# Recognition of the copper chaperone PCu(A)C by a nanobody

A histidine set among methionines marked the site on PCu(A)C, a copper chaperone from Acidisphaera, against which this 126-residue nanobody was modelled. All structures and outcomes here were computed predictions, with no experimental check.

Target sequence: MTVRPRFRQVRGRAARALFATGAAALIGTAALAAEPGLTVTDGWLRVIIAGRPAAGYFTVRNDGATPRVLNGARSPACGSLMLHRSTEAGGQERMEMVATATVPAHGTLRFTPGDYHLMCMQPTAAVRPGAKVPVTLTFADGGTVSGNFMVRGAKGQ

Starting nanobody: DVQLVESGGGLVQAGGSLRLSCAASGFTSSNSDDYWGRQAPGKGREWVSGISWSGSLTAYASSVKGRFTISRDNAKNTLYLQMNNLKPEDTALYYCVKLTQEYLNRGGDPIFYLYWGQGTQVTVSS

Predicted complex (target, then binder):
């Protein structure tokens, strides 16, 4: 006559329950390691004449393993916010609309005077020197990144 | 005196086509990026399409891509929008926009100017 069946059930269940609960919680937390994403920094808008289009500049960093294709931007402070690039051709500076700009994997893309810029068309009264305005960058894969852009006047104030 | 005049709007049945034109006059140069915008009843203005001054690059809002085609004839100072497979949600006042720039000094940022037409009405019946 053995009472071994009841003794096995009690020991096995208690020991496994304690280990499984603790291990599952820790494993779940570690599995959510953040994928490096997009970061926008140094965002600003240049207003030379109030109410007319303003140029926007920024740096975006892509910490991910694949290139990201910037294909748009938006702000509640702009009637539209479009991608442009300044170039020199035939001894003349000119501005042209562009469809996209690529942020390299593990790299950066800079929107700077004389090169890529955003064009804020029909800026609202919120676009004034000293203010900050929200800007969202949109990507071909559906991703977005946002930042507050500092508005500067003609002389950098 | 600068002027932008749109034409070619009208009433069209869903699935139909229209060709809009925008005649520009009084501008000293064709070196401008040109755009079509629209404003639906009770809504703000939205950008529909744009074309670089050379005509080499075009862009479209996602809602019209594949259905609308922007083009320009710089010799005639005219901007066009071919609209195919029209939908009731395309109902709007369509206006052309000319974006110009002026450089006050070498190497400085330009001043940007927007010029707007009065628009032409497009109404798409279901």
């Amino acid at each position: 006559m053995t009472v071994r069946p009841r003794f096995r059930q009690v020991r096995g269940r208690a020991a496994r329950a304690l280990f499984a609960t603790g291990a599952a919680a820790l494993i779940g937390t570690a599995a959510l390691a953040a994928e490096p994403g997009l970061t926008v920094t140094d965002g600003w808008l240049r207003v030379i004449i109030a109410g007319r289009p303003a140029a926007g500049y920024f740096t975006v960093r892509n910490d991910g393993a694949t290139p990201r294709v910037l294909n748009g931007a938006r702000s509640p402070a702009c009637g539209s916010l479009m991608l442009h690039r300044s170039t020199e051709a035939g001894g003349q500076e000119r501005m042209e609309m562009v469809a996209t700009a690529t942020v390299p994997a593990h790299g950066t893309l800079r929107f700077t005077p004389g090169d890529y810029h955003l064009m804020c068309m029909q800026p609202t009264a919120a676009v004034r020197p000293g203010a900050k305005v929200p800007v969202t960058l949109t990507f071909a894969d559906g991703g977005t990144v946002s930042g507050n852009f500092m508005v500067r006047g003609a002389k950098g104030q | 005196d600068v002027q932008l005049v749109e034409s070619g709007g009208g009433l069209v049945q869903a699935g139909g086509s229209l060709r809009l034109s925008c005649a520009a006059s009084g501008f000293t140069s064709s070196n401008s990026d040109d755009y079509w915008g629209r404003q639906a009843p009770g809504k703000g203005r939205e950008w529909v399409s744009g074309i670089s001054w050379s005509g080499s690059l075009t862009a479209y809002a996602s809602s019209v891509k594949g259905r609308f085609t922007i083009s320009r004839d710089n010799a005639k100072n005219t901007l066009y929008l071919q609209m195919n497979n029209l939908k009731p949600e395309d109902t709007a006042l369509y206006y052309c926009v000319k974006l110009t720039q002026e450089y006050l000094n070498r190497g400085g940022d330009p001043i940007f100017y927007l010029y707007w037409g009065q628009g032409t009405q497009v109404t798409v019946s279901s």

Numbering runs sequentially along each chain, not by an antibody scheme. The target's H84 lay on strands alongside M82, M95, M97, M119 and M121, with charged R46, R52, R94 and E96 nearby. Each mutant was built on, and compared with, the best design so far, called the baseline.

## W53->Y + S54->Y

The thing to know about this CDR2 pair is that it left the predicted interaction about the same. Binder W53 had lain against target R94 and E96, hydrogen bonding to the latter. Y53 held no lasting contact, but Y54 packed and hydrogen bonded with R94, perhaps compensating. Neither replacement was kept.

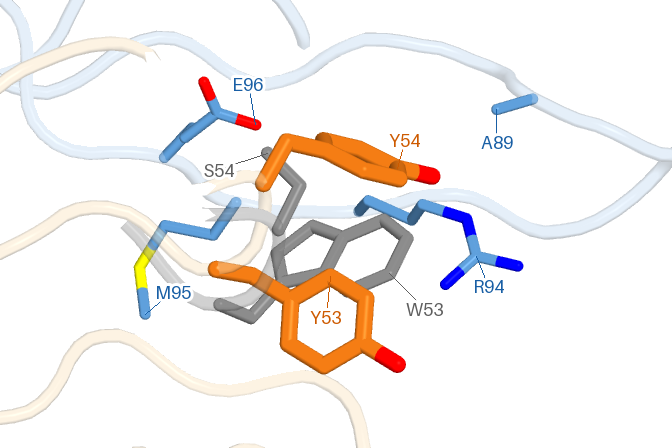
W53->Y + S54->Y near target R94 and E96, with old side chains gray, new ones orange and target residues blue. Dashes in these pictures mark polar contacts in a single prediction; the text goes by what most predictions agree on, which may be fewer bonds.

## L57->F + L99->S + Y113->R

Modelled engagement of the target persisted essentially unchanged, and the baseline stood. The larger F57 spread from target V98 onto M97 and A99. In CDR3, S99 gave up leucine's contacts with target M95 and M119, while R113 brought a like charge beside target R52. Gains and losses may have cancelled.

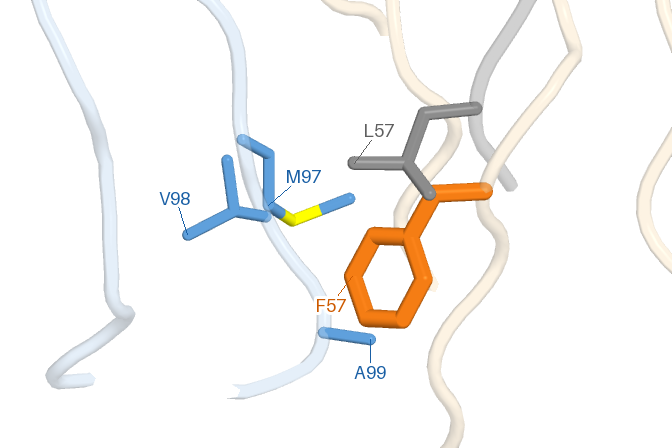
L57->F beside target M97, V98 and A99.

## D33->N + W53->R + L114->D

The predicted change in binding was a large increase, and this mutant became the baseline. In CDR1, N33 lost aspartate's hydrogen bond to target H84 but bonded to the backbone of both M95 and M97; an amide, being donor and acceptor, suits an exposed strand edge. R53 formed a salt bridge with target E96 and bonded to the M95 backbone, despite the nearby positive R94. D114 preserved packing against target P53 and M121 and added a bond to the Q122 backbone. No replacement could be credited alone.

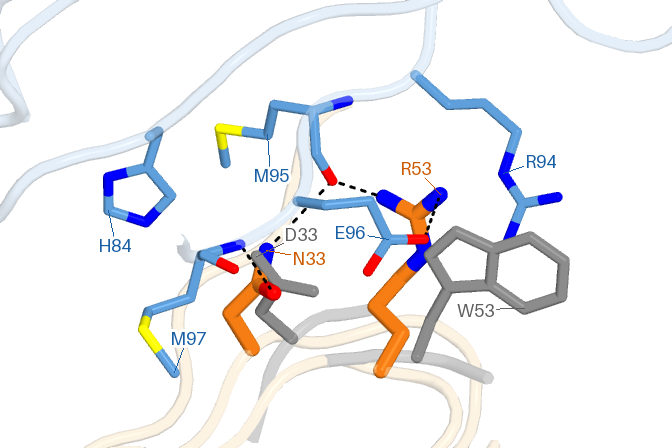
D33->N + W53->R with target H84 and R94 through M97.

## A59->T + Y113->T

This pair seemed to diminish predicted affinity and was dropped. T59 touched target M97 and A99 just as alanine had, while T113 exchanged tyrosine's packing against target R52 for a hydrogen bond. Binder R53 also lost its backbone hydrogen bond to target E96. The new polar contact may not have repaid these losses.

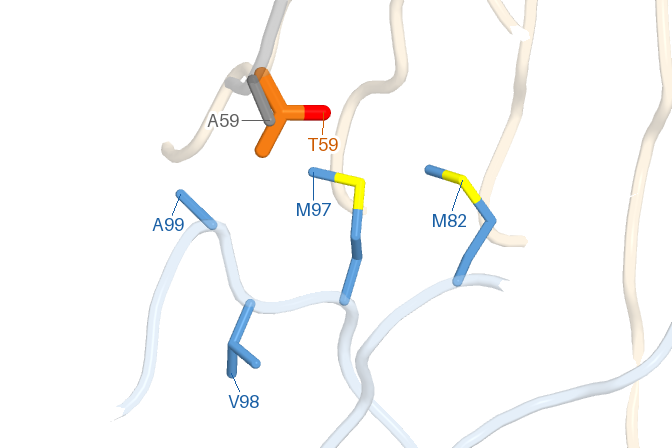
A59->T near target M82, M97 and A99.

## L57->G + L99->I + Y113->D

For this mutant, computed binding was far lower, so the baseline remained. G57 let go of target V98. Binder L99 had nestled among target P53, H84, M95, M119 and M121, whereas the differently branched isoleucine reached only M95 and M121. D113 gained a salt bridge with target R52, apparently too little to offset thinner packing.

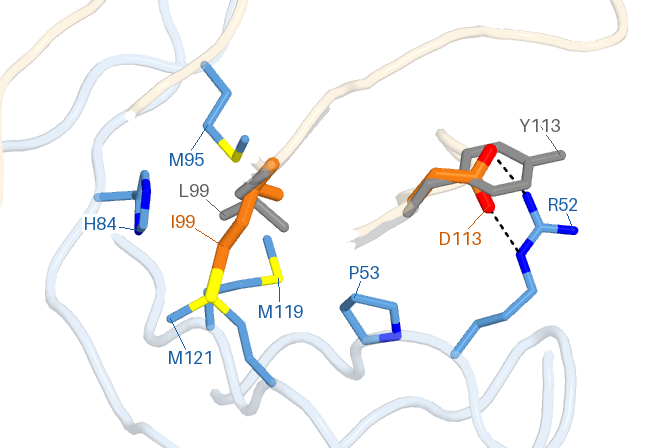
L99->I + Y113->D with target R52, H84, M95 and M121.

## R53->Y + Y103->S + D114->A

The predicted verdict on these replacements was unfavorable, and none was retained. Y53 only grazed target R94 and E96, without arginine's salt bridge. S103 lost tyrosine's hold on target Q92 and the E93 backbone, and A114 kept target P53 but released M121 and Q122. With polar bonds gone at every changed position, the cost could not be apportioned.

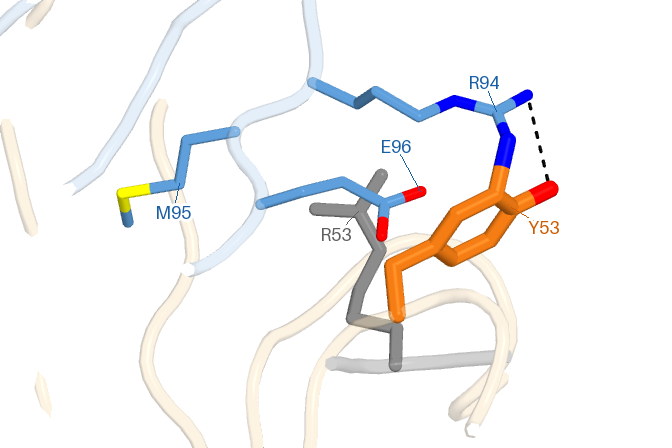
R53->Y beside target R94, M95 and E96.

## R53->G + Y113->F

The main point about this pair is that it weakened the modelled interaction, leaving the baseline in place. F113 rested against target R52 as tyrosine had, but G53 surrendered the salt bridge to target E96 and the bond to the M95 backbone. Losing arginine therefore looked the likelier cause.

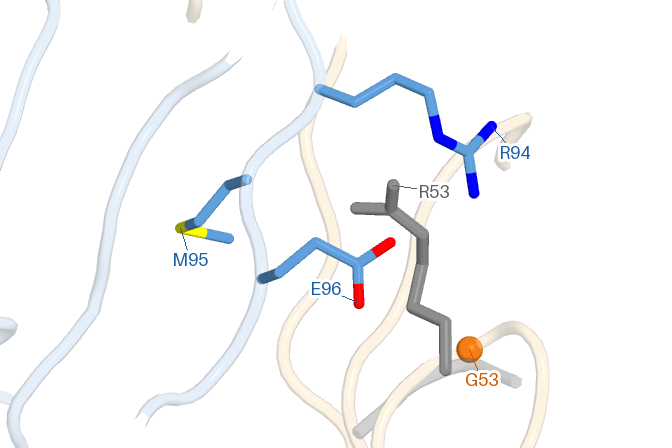
R53->G beside target R94, M95 and E96.

## G50->L + L57->S

Predicted engagement of the target intensified, and both replacements entered the baseline. Where G50 in CDR2 had scarcely reached target M97, leucine packed against it, a natural match for methionine's flexible, nonpolar side chain. S57 gave up target V98, suggesting that this contact was dispensable. Binder Y35 meanwhile switched its hydrogen bond from target H84 to S80.

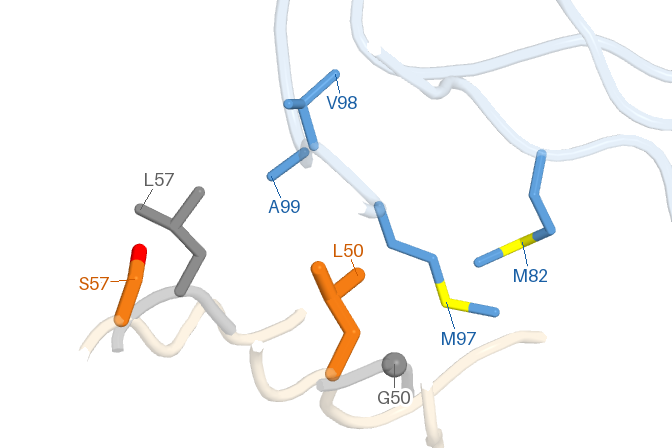
G50->L + L57->S with target M82, M97, V98 and A99.

## L99->D + Q101->S + G107->E

The computed change in binding was a large decrease, and the mutant was discarded. Binder L99 had occupied the methionine patch around target H84, Q101 had bonded to the target backbone at E93 and M95, and G107 had made no stable contact. The mutant could not be placed reliably, so no new contacts explained the loss. Added negative charge was one possible cause.

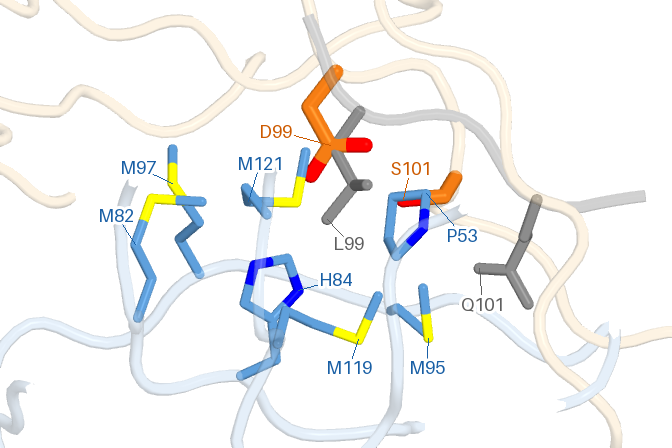
L99->D + Q101->S with target H84 and the surrounding methionines.

## N33->W + T100->M + D114->Y

These replacements seemed to diminish expected affinity sharply and were not kept. Binder N33 and D114 had bonded to the target backbone at M95 and Q122 respectively, while T100 had no persistent partner. No dependable arrangement of the complex emerged; bulky rings may have fitted poorly where small polar groups had sat.

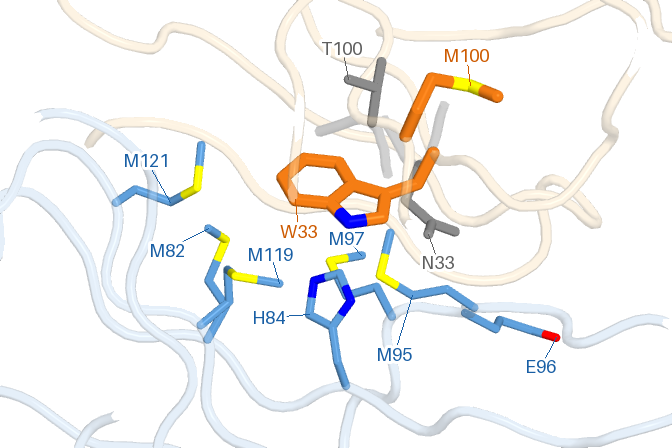
N33->W + T100->M near target H84, M95, E96 and M97.

## D109->Y + Y113->T + D114->Y

For this CDR3 mutant, predicted binding was much lower, and the baseline held. Y109 lay against target R46 and P113 but could not reproduce aspartate's salt bridge with R46. Y114 spread over target R52, P53, M121 and Q122 without the backbone bond, and T113 again traded packing for a hydrogen bond to R52. Broader contact appeared a poor substitute for paired polar groups.

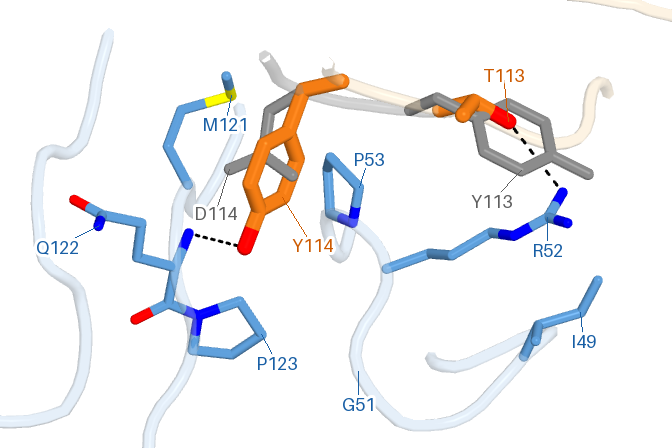
D114->Y + Y113->T with target R52, P53, M121 and Q122.

## L50->F + Q101->A + F112->I

Here the computed binding verdict was strongly unfavorable, and the mutant was set aside. F50 reached target V98 as well as M97, while A101 lost glutamine's bonds to the target backbone. I112 met target P53, M95 and M119 as phenylalanine had, though without the aromatic face that sulfur often favors. The contacts did not single out a cause.

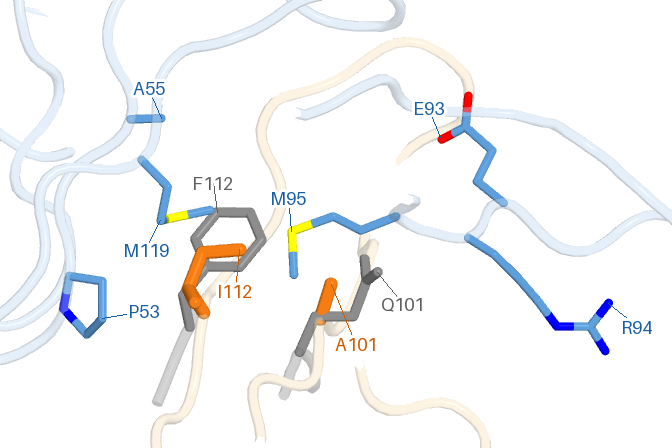
F112->I + Q101->A with target P53, E93, M95 and M119.

## D34->S + L99->D + Q101->S

The thing to know about this mutant is that it strengthened the predicted interaction, becoming the baseline. D99 hydrogen bonded to target H84 while still packing against H84, M95 and M121. S101 kept contact with M95 but lost glutamine's backbone bonds, and S34, like the aspartate before it, merely brushed target M97. Target E96 was now held by binder S52 and S54 rather than R53.

The same replacements at 99 and 101 had fared far worse alongside G107->E. Removing D34 may have made a new carboxylate tolerable, or E107 may have been harmful itself.

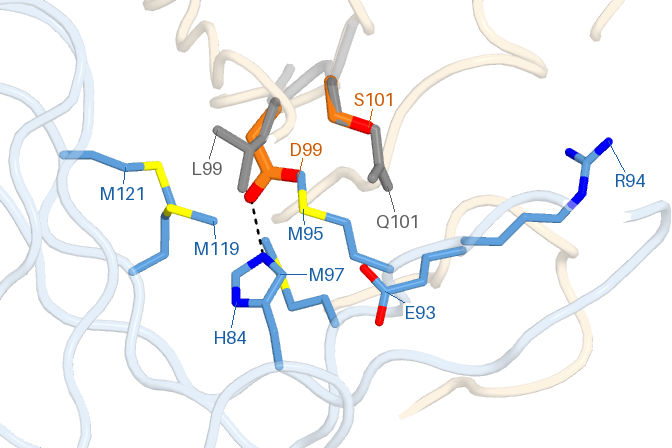
L99->D + Q101->S with target H84, M95 and M121.

## R53->Y + V97->M + T100->M

Modelled engagement waned steeply, so the baseline stayed. Y53 packed along target R94, M95 and E96, where arginine had rested only on R94, and neither new methionine engaged the target appreciably. Elsewhere, binder Y35 swapped target S80 for H84, and binder W47 and L50 left target A99, suggesting a shifted interface.

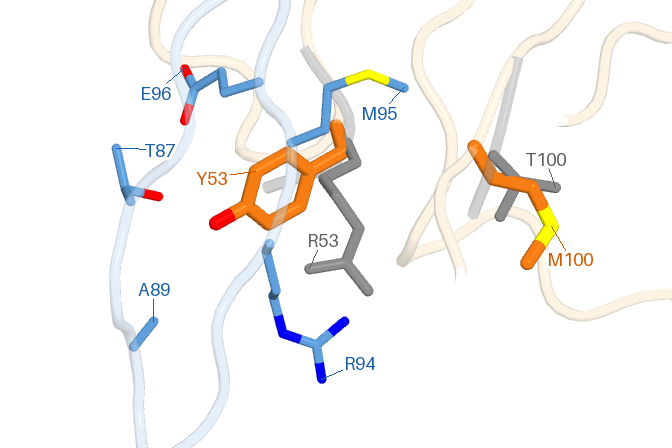
R53->Y + T100->M near target R94, M95 and E96.

## Y35->Q + D109->E

The expected change in binding was a steep decrease, and the pair was rejected. Binder Y35 had bonded to target S80 and covered M82 and M97, while D109 had paired with target R46. The mutant's position was too uncertain to assign contacts. Since glutamate preserved the charge, the missing ring seemed the stronger suspect.

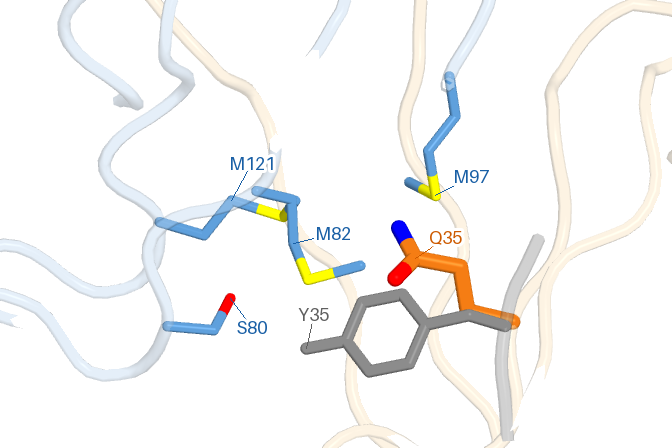
Y35->Q, laid onto the baseline's pose, with target S80, M82 and M97.

## Y35->G + T100->R + Y113->M

This combination seemed to diminish modelled affinity greatly and went no further. Glycine removed the ring that had covered target M82 and M97, R100 put a charge near target M95, and M113 replaced the ring against target R52. No trustworthy complex was obtained, which again fitted a role for binder Y35 without isolating it.

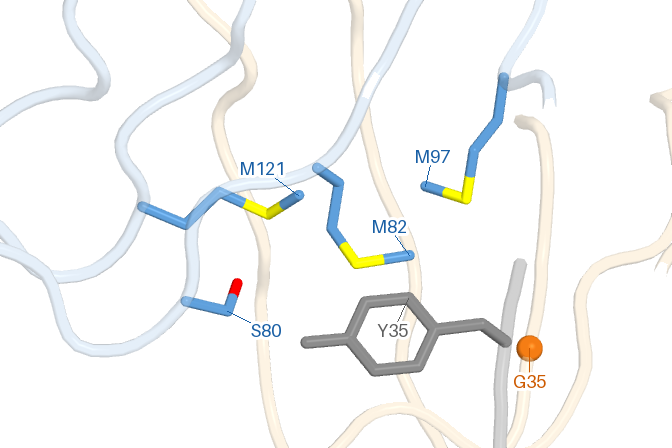
Y35->G, laid onto the baseline's pose, with target S80, M82 and M97.

## S52->H + R53->W + D109->W

For these replacements, predicted binding was far lower, and none was adopted. Binder S52 had bonded to target E96, R53 had leaned on target R94, and D109 had paired with target R46. The mutant found no reliable placement, so crowding in CDR2 and loss of the salt bridge remained conjectures.

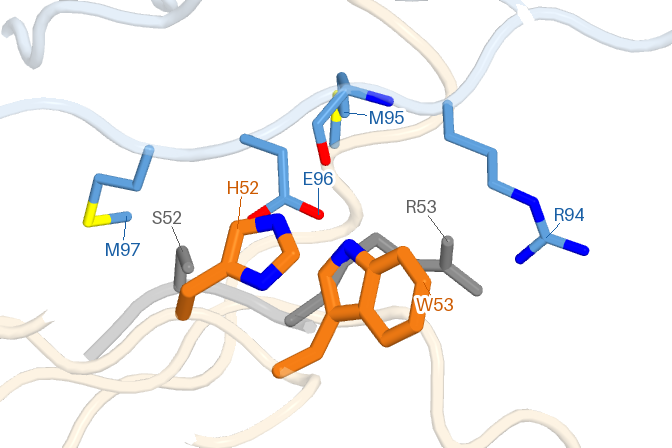
S52->H + R53->W, laid onto the baseline's pose, beside target R94 through M97.

## S54->N + A59->V + V97->L

Looking at this mutant, the predicted verdict was strongly unfavorable, and the baseline was retained. N54 lost serine's hydrogen bonds to target E96 and only skimmed R94. V59 and L97 made firmer contact with target A99 and M121 respectively, but binder Y35 again traded target S80 for H84. The added packing apparently did not repay the disturbed polar contacts.

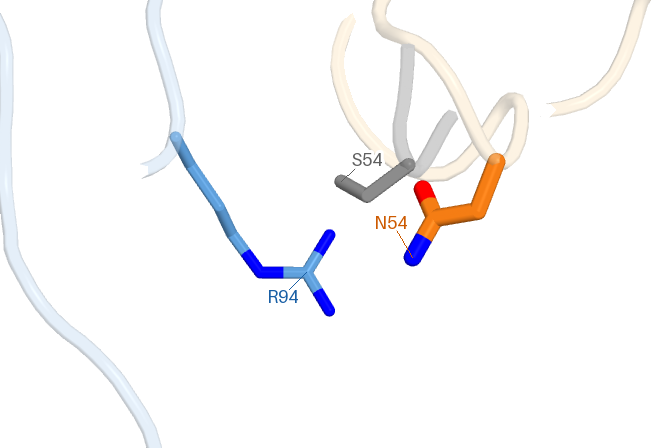
S54->N near target R94, with the baseline laid onto the mutant's pose.

## The resulting nanobody

The best design carried D33->N + D34->S + G50->L + W53->R + L57->S + L99->D + Q101->S + L114->D. It was predicted to bind far better than the starting nanobody, with a confidently modelled interface.

Final sequence: DVQLVESGGGLVQAGGSLRLSCAASGFTSSNSNSYWGRQAPGKGREWVSLISRSGSSTAYASSVKGRFTISRDNAKNTLYLQMNNLKPEDTALYYCVKDTSEYLNRGGDPIFYDYWGQGTQVTVSS

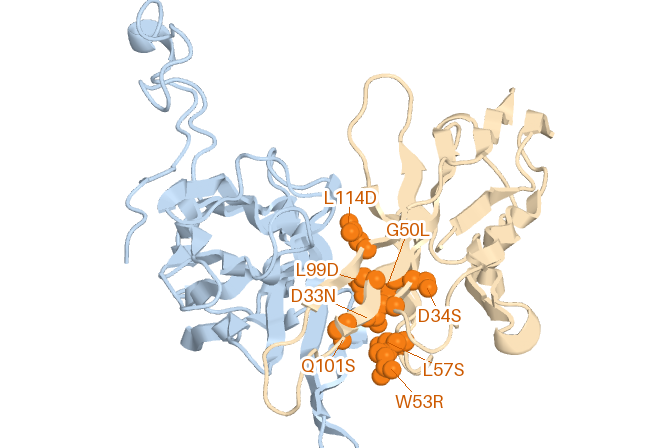
The whole final complex, with the target pale blue, the binder pale orange and side chains that differ from the start as orange spheres.

## What this target wanted from a binder

The predictions favored nonpolar cover for the methionines: binder Y35 over target M82 and M97, W47 against M82, L50 against M97, and F112 across M95 and M119. Beside target H84, binder position 99 accommodated leucine or a hydrogen-bonding aspartate, the latter favored only in company with S34 and S101.

Around this patch, they favored matched polar groups. Binder N33 and D114 bonded to the target backbone, the small S52 and S54 held target E96, and D109 paired with target R46. Arginine at binder position 53 and tyrosine at 113, lying against target R94 and R52 respectively, completed the rim.

The predictions disfavored mutants that removed binder Y35 or R53, enlarged the serines once they held target E96, or put large rings at binder positions 33, 109 or 114. Because replacements always came in groups, these preferences were inferences, and a side chain's worth could depend on what changed with it.